The starting design was a nanobody of 121 residues, seated against a loop and a neighbouring helix of a bleomycin resistance protein from Bacteroidota. All structures and binding outcomes described here came from computation, and none was measured.

Target sequence: MKLQALRPIFYTTELEATIRFYVDILGFELGEKNDDWGWASLFKDAVEIMLAQPNLHTPFEKPVFTGSFYFNTDNVDALWEKLKDNVKICYEIADFEWGMREFAIYDSNGYLLQFGQPMNDLP

Starting nanobody sequence: EVQLVESGGGLVQAGGSLRLSCAASGFTVEPQVMDWYRQAPGKQRVVVASIYKGGILHYSNSVKGRFTISRDNAKNTVYLQMNSLKPEDTAVYYCAANAKDDETGEYIEYWGQGTQVTVSS

Folding the sequences together gives this model.
């Protein structure tokens, strides 16, 4: 038997504003949205995430995930140039000794997003 | 030394207006973003408005259309114009900045001390 996909759920008290951040700044597309459930899906290429408003069983004050979300990209430099003046930065684009060129930002709710490209794939 | 100092808070009746100011000093590199947060009694601190270095503005849904964030680069000051105030807007308002520390190269969150806004019905 196979696992078919991974679709993380990001909790937010600002559903509409978060959708606009991902669509207008990060270039995601809105998939399905359900206002009665406080839920939406977002896509970019092979990547899907979900957004959800908190409820009694999933209270939300701030992101408490101690890891990060790492996205591979085929052009980390172009993505950095597009985003760098319009986001909160964790660290700037650089080459790292583990063979990746990467940068890190925070989304509008404070979730840590990393974007990286293998240095073997650089021009 | 980086400092953020808020002013302009006070008591106002519902439907009224206030203008908050955040005076910034000590930055050697322009901040990536300047934010206004608020913290209502018994609640967590939440962002209400942001102005990015690139000029993009973001607002929470609860204040969109009523609050306006702006900056005056000559005075190193960020403003929050708050119109059509509601009792629900009662909170301590904080100025914050995401900026690179020139000495370490790390991005740091800087905070002001806060200013109280009270909206009476």
């Amino acid at each position: 038997m196979k696992l078919q996909a991974l679709r993380p759920i990001f909790y937010t008290t600002e559903l509409e504003a978060t959708i606009r951040f991902y669509v207008d700044i990060l270039g995601f597309e809105l998939g399905e949205k359900n206002d009665d459930w406080g839920w939406a899906s977002l896509f970019k290429d092979a990547v899907e995430i979900m957004l959800a408003q908190p409820n009694l069983h999933t209270p939300f004050e701030k992101p408490v995930f101690t890891g990060s979300f790492y996205f591979n990209t085929d052009n980390v430099d172009a993505l950095w140039e597009k985003l760098k003046d319009n986001v909160k930065i964790c660290y700037e684009i650089a080459d790292f000794e583990w063979g990746m060129r990467e940068f890190a930002i925070y989304d509008s709710n404070g979730y840590l997003l990393q974007f990286g490209q293998p240095m073997n794939d650089l021009p | 030394e980086v400092q953020l100092v808020e002013s302009g808070g006070g008591l106002v009746q519902a439907g009224g207006s206030l203008r908050l100011s955040c005076a910034a000093s000590g930055f050697t590199v322009e901040p990536q973003v300047m934010d206004w947060y608020r913290q209502a009694p018994g609640k967590q601190r939440v962002v209400v408005a942001s102005i990015y270095k690139g000029g993009i503005l973001h607002y929470s849904n609860s204040v969109k259309g009523r609050f306006t964030i702006s900056r005056d680069n000559a005075k190193n000051t960020v403003y929050l114009q708050m119109n059509s105030l509601k009792p629900e807007d009662t909170a301590v308002y904080y100025c914050a900045a995401n900026a690179k520390d020139d000495e370490t190269g790390e991005y740091i969150e800087y905070w002001g001390q806060g200013t109280q806004v009270t909206v009476s019905s």

Residues are numbered sequentially along each chain, not by an antibody scheme. All three binding loops (CDRs) met the target between Lys84 and Glu92, where its Lys88 formed salt bridges with the binder's Asp35 and Glu109. CDR2 and the adjoining framework also reached the target helix carrying Arg20 and Phe21. This nanobody was the initial working design, the best so far, from which variants were made and against which they were judged.

The first variant had arginine in place of both Gly54, whose backbone hydrogen-bonded to that of target Asp85, and Lys100, which formed a salt bridge with target Glu92. It ranked worse and gave no reliable pose. Arginine may have strained the backbone at position 54, although either mutation could have been responsible.

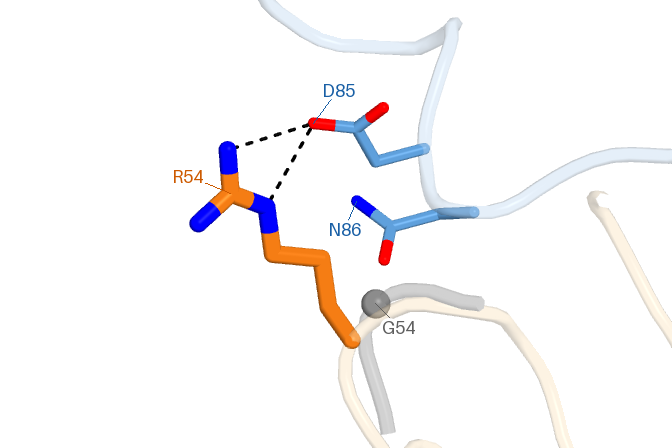
Arginine (orange) in place of Gly54 (gray), with target Asp85 and Asn86 (blue). Each close-up shows one of several predicted models, with close polar atoms joined by dashes; the text counts only contacts that most of the models share.

Next came histidine in place of Ile56, which lay against target Asn86, and valine in place of Tyr107, which rested on target Ile89 and Glu92 and hydrogen-bonded to the latter. The predicted effect was negative, and the binder's placement became uncertain. Valine lacks tyrosine's reach and hydroxyl, a plausible cost.

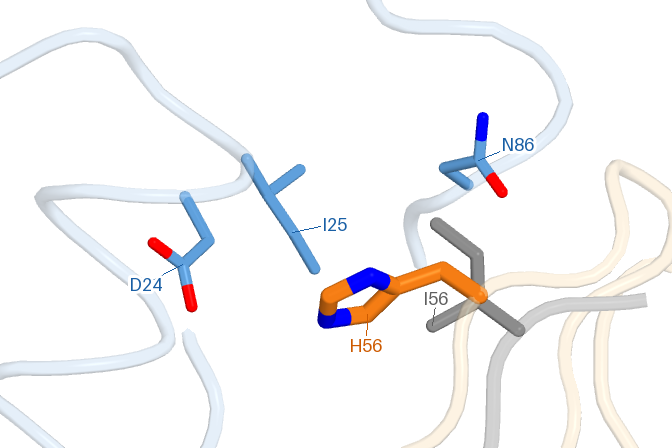
Histidine in place of Ile56, with target Asp24, Ile25 and Asn86.

Arginine was then put in place of both Ile56 and Tyr107, at the same contacts. This variant ranked far worse, with no dependable pose. A positive charge near target Glu92 apparently could not make up for the packing surfaces removed.

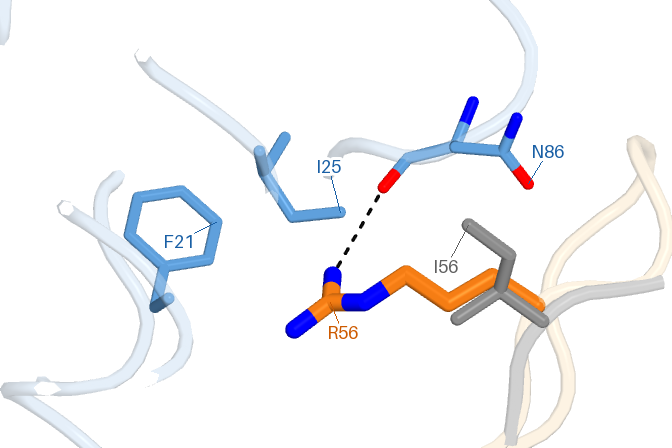
Arginine in place of Ile56, with target Phe21, Ile25 and Asn86.

Another variant carried glutamate in place of Val33, which packed against target Lys88, and tryptophan in place of Glu109, that lysine's salt-bridge partner. The pair was predicted to destabilize the complex. No clear pose emerged, but the new carboxylate presumably failed to stand in for the lost one.

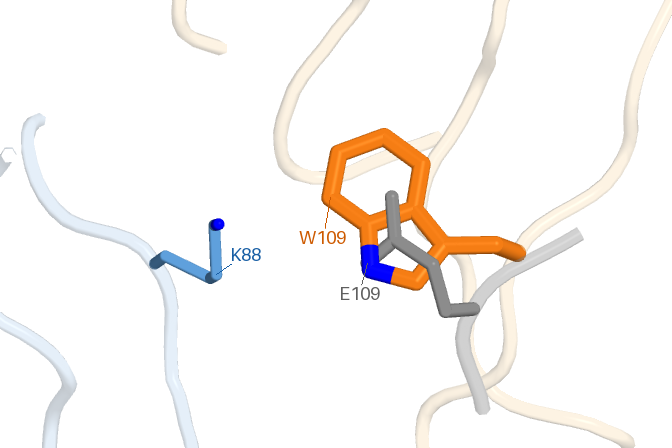
Tryptophan in place of Glu109, with target Lys88.

The binder's Gln32 hydrogen-bonded to the target backbone at Lys84 and Val87 and touched Ile89. Tyrosine in place of Gln32, with leucine in place of Tyr107 beside target Glu92, ranked far worse. The binder could not be placed with confidence, perhaps because hydrogen bonds were disturbed at both sites.

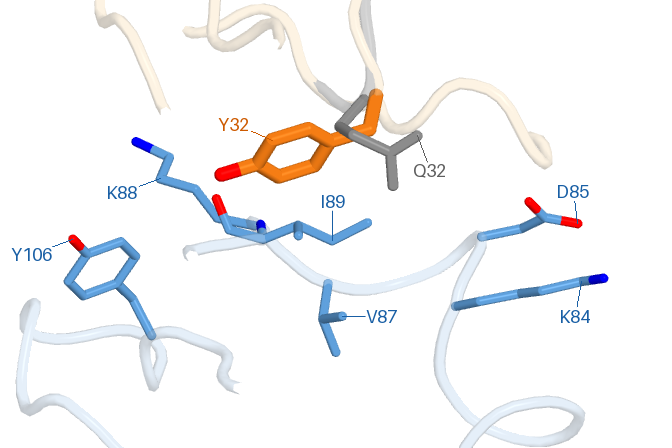
Tyrosine in place of Gln32, overlaid on the working design's pose, with target Lys84, Val87 and Ile89.

Lysine was introduced in place of Tyr52, which lay against target Asn86 and Val87, and in place of Tyr107, over target Ile89 and Glu92. The predicted effect was strongly negative, and the pose was unresolved. Flexible, charged chains were probably poor substitutes for rings lying along this loop.

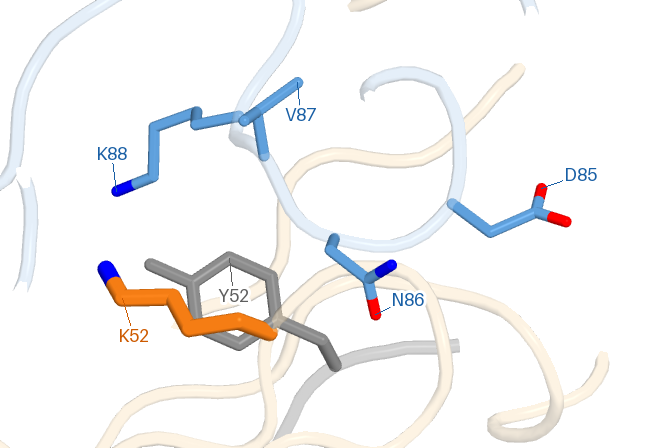
Lysine in place of Tyr52, overlaid on the working design's pose, with target Asp85 through Lys88.

Asparagine in place of Gln32, the partner of the target backbone, was combined with leucine in place of Tyr59, which only grazed target Ala17. The ranking was essentially unchanged, so the starting design was kept. Asn32 preserved the glutamine's contacts, suggesting that a shorter amide could serve. Leu59 brushed target Glu14, and the binder's His58 lost its packing against target Phe21.

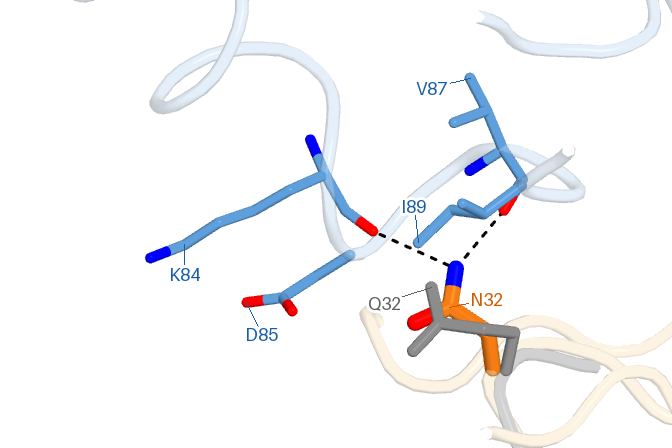
Asparagine in place of Gln32, with target Lys84, Asp85, Val87 and Ile89.

The next variant had isoleucine in place of Glu30, which made no persistent target contact, and leucine in place of His58, which leaned on target Phe21. It ranked better and became the working design. Leu58 still met Phe21, and the binder's Tyr52 now did too, while Ile30 found no steady partner. Added nonpolar packing may have helped, as might removing a negative charge from a binder facing an acidic target.

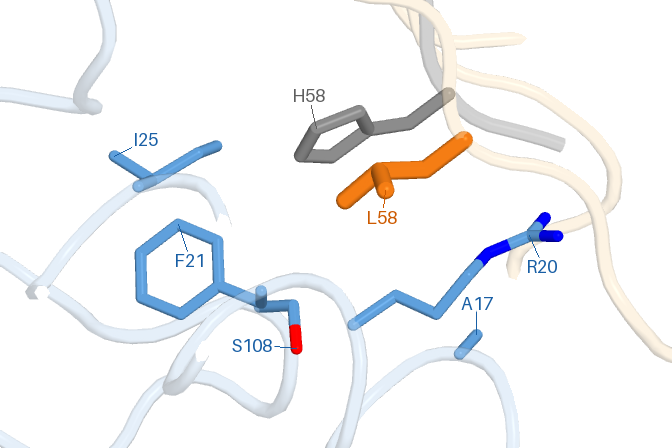
Leucine in place of His58, with target Ala17, Arg20, Phe21 and Ile25.

Histidine in place of Lys100 and valine in place of Tyr107 altered the binder's partners for target Glu92. Together they were predicted to destabilize the complex, and no trustworthy pose was found. A mostly neutral histidine and a small hydrocarbon probably offered that carboxylate little.

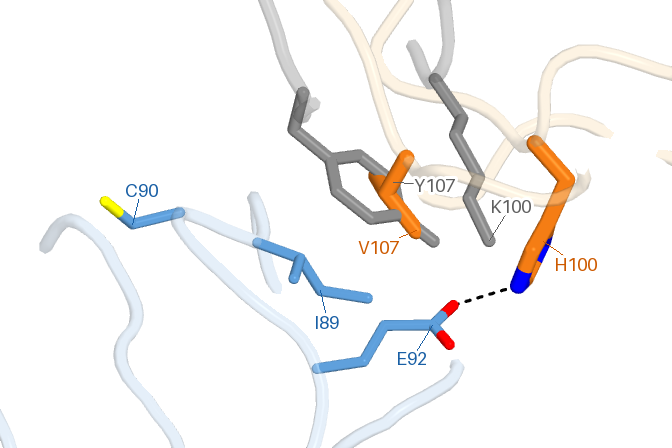
Valine in place of Tyr107 and histidine in place of Lys100, with target Ile89, Cys90 and Glu92.

Leucine in place of Gln32 and asparagine in place of Tyr107 changed residues that both touched target Ile89. The variant ranked far worse and had no settled placement. Leucine's side chain cannot hydrogen-bond to the target backbone, which may have compounded the loss of the aromatic ring.

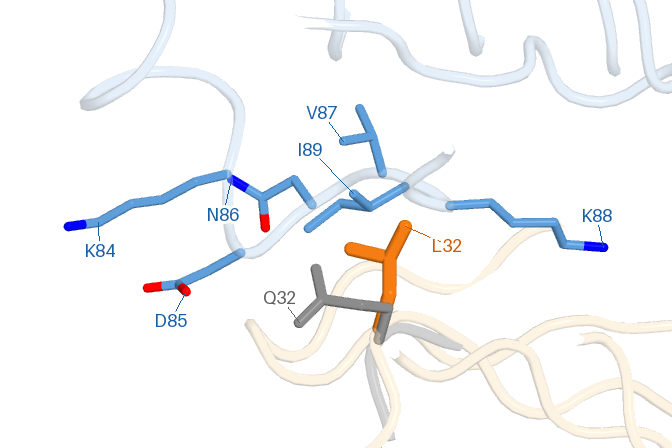
Leucine in place of Gln32, overlaid on the working design's pose, with target Lys84 through Ile89.

Histidine then returned in place of Leu58, against target Phe21, along with glutamine in place of Asn98, which packed against target Lys88 and hydrogen-bonded to the backbone of Ile89. The predicted effect was positive, and both mutations were carried forward. His58 touched target Phe21 and Ala17 and hydrogen-bonded to the Ala17 backbone, while Gln98 kept the asparagine's contacts. Elsewhere, the binder's Tyr37 gained a hydrogen bond to target Lys88 and its Asn61 gained one to the Ala17 backbone, although its Tyr52 left Phe21. The richer polar network was a likely cause, but neither mutation could be credited alone.

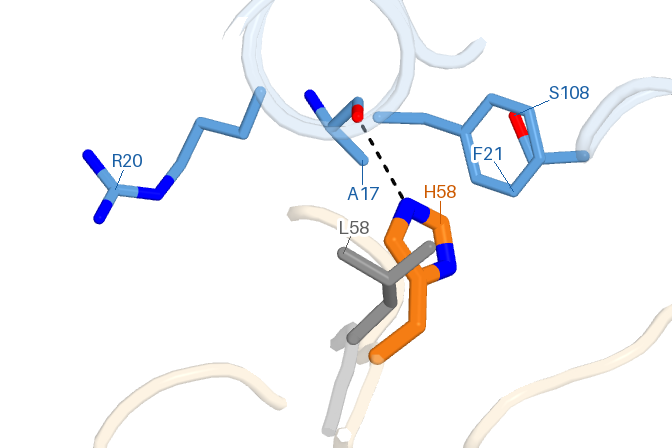
Histidine in place of Leu58, with target Ala17, Arg20, Phe21 and Ser108.

Serine was put in place of both Val33, beside target Lys88, and Ile56, which by now touched target Ile25 as well as Asn86. These mutations were predicted to stabilize the complex and entered the working design. Both serines retained the packing contacts, and Ser56 hydrogen-bonded to Asn86 through its backbone and side chain. A small hydroxyl probably suited that target amide, though Ser33 may also have contributed.

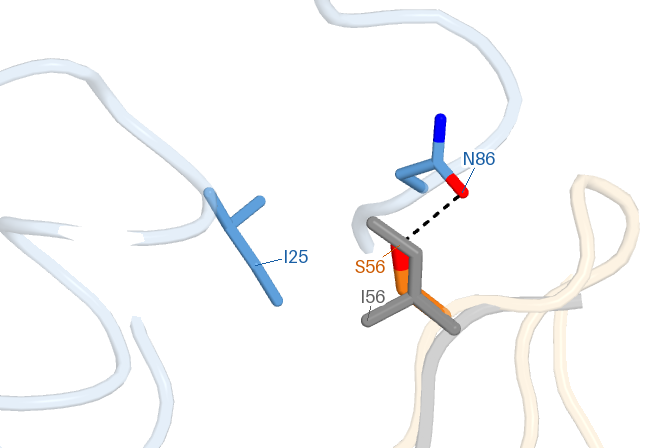
Serine in place of Ile56, with target Ile25 and Asn86.

In this working design, Tyr52 lay against target Phe21, Asn86 and Val87, and the backbone of Tyr59 hydrogen-bonded to target Arg20. Leucine in place of Tyr52 with asparagine in place of Tyr59 ranked far worse. Leu52 kept the loop contacts but missed Phe21, and Asn59 only skimmed target Ala17 and Arg20. The binder's Ser56 lost its packing with target Ile25 and its backbone hydrogen bond to Asn86, and His58 came away from target Ala17. One or both tyrosines seemed to brace CDR2 against the target.

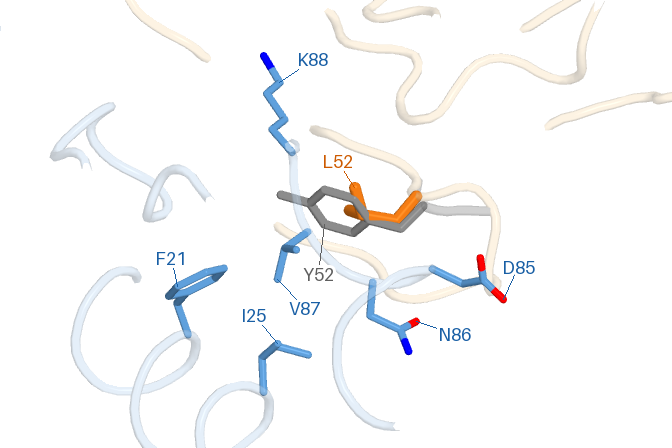
Leucine in place of Tyr52, with target Phe21, Ile25, Asn86 and Val87.

Valine in place of Ser56 and lysine in place of Tyr107 changed the hydrogen-bond partners of target Asn86 and Glu92, respectively. A large negative effect was predicted, with no credible pose. The loss of hydroxyls at both sites offered a possible explanation.

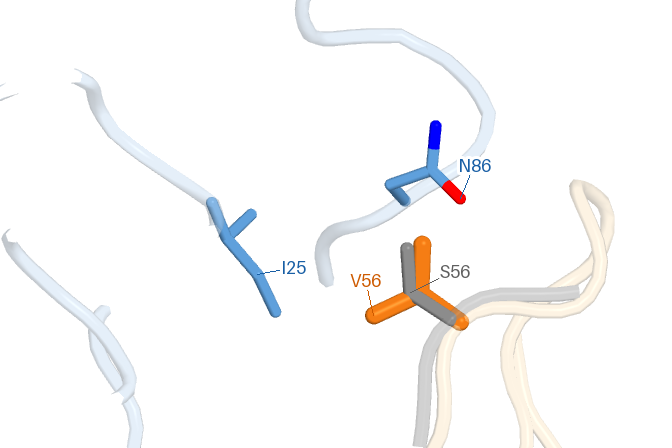
Valine in place of Ser56, overlaid on the working design's pose, with target Ile25 and Asn86.

Arginine in place of Asp35, which paired with target Lys88, came with alanine in place of Gly55, in slight contact with target Asn86. This was predicted to destabilize the complex greatly, and the binding geometry was left undefined. Repulsion between arginine and the lysine seemed likely, although alanine might also have constrained CDR2.

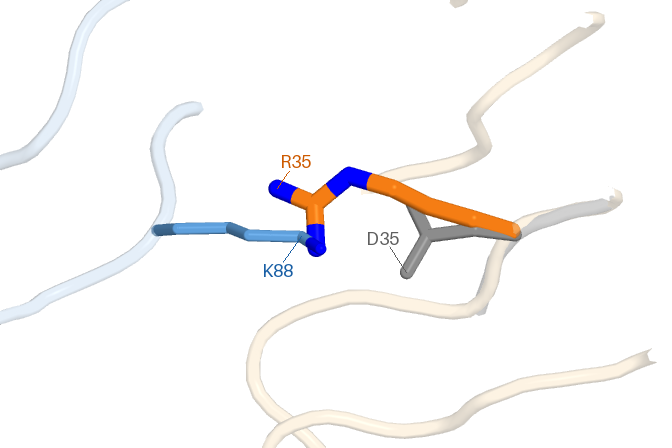
Arginine in place of Asp35, overlaid on the working design's pose, with target Lys88.

Another variant had isoleucine in place of Ser56, the partner of target Asn86, and asparagine in place of His58, then packed against target Ala17, Phe21 and Ser108. It ranked worse. Ile56 still touched target Ile25 and Asn86 but lacked the serine's hydrogen bonds, and Asn58 made only glancing contacts. Either loss could have accounted for the result.

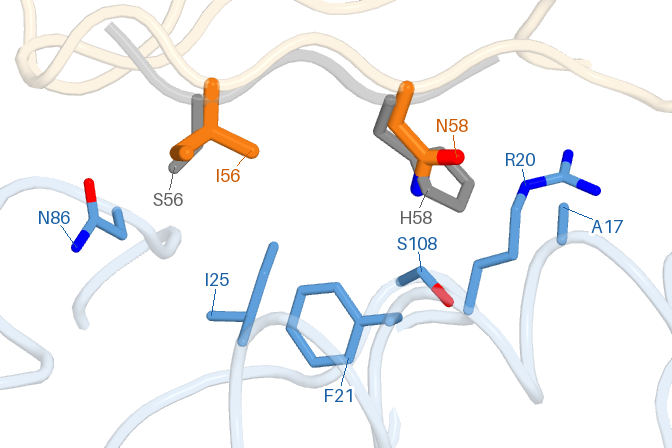
Isoleucine in place of Ser56 and asparagine in place of His58, with target Ala17, Phe21, Ile25, Asn86 and Ser108.

The binder's Lys53 met target Asp85 through packing, a salt bridge and a backbone hydrogen bond. Valine in place of both Lys53 and Tyr107, the neighbour of target Ile89 and Glu92, ranked far worse. No reliable structure was obtained, but removing polar partners from both acidic residues was probably costly.

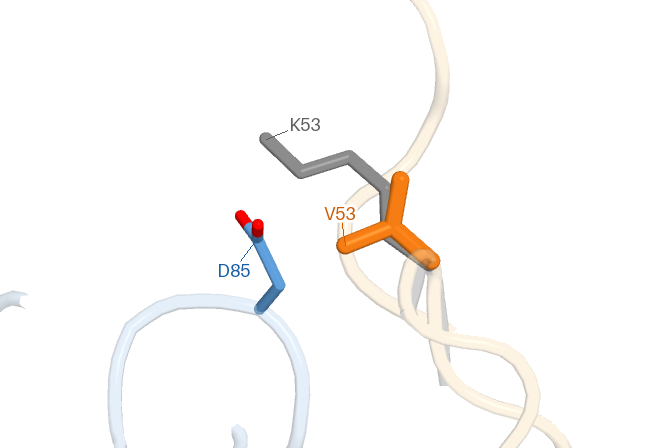
Valine in place of Lys53, overlaid on the working design's pose, with target Asp85.

The best design overall was therefore the one with isoleucine in place of Glu30, serine in place of Val33 and Ile56, and glutamine in place of Asn98, with position 58 back at histidine. It ranked far better than the start, and its predicted interface was of moderate confidence.

Final nanobody sequence: EVQLVESGGGLVQAGGSLRLSCAASGFTVIPQSMDWYRQAPGKQRVVVASIYKGGSLHYSNSVKGRFTISRDNAKNTVYLQMNSLKPEDTAVYYCAAQAKDDETGEYIEYWGQGTQVTVSS

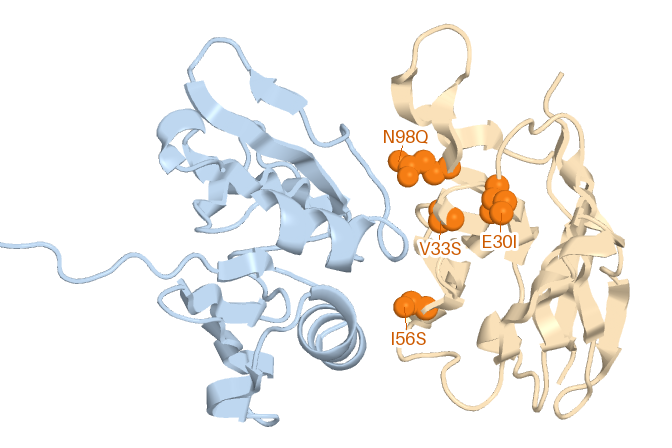
The final complex, with the target pale blue, the binder pale orange and side chains that differ from the start as orange spheres.

The predictions favored a binder that surrounded target Lys88 with carboxylates at positions 35 and 109, a tyrosine hydroxyl at 37 and a small side chain at 33. Amides at binder positions 32 and 98 engaged the target loop's backbone, while lysines at 53 and 100 matched target Asp85 and Glu92. In CDR2, the favored combination was tyrosine at 52, spanning the target's loop and helix, serine at 56 for target Asn86, and histidine at 58 against target Phe21, where leucine was also accommodated.

Tyrosine at 107 appeared worth keeping, since every variant that replaced it ranked worse or far worse, although each carried a second mutation. With the same caveat, the predictions argued against placing positive charge beside target Lys88, removing salt-bridge partners, and trading the hydrogen-bonding side chains at binder positions 32 and 56 for hydrophobic ones.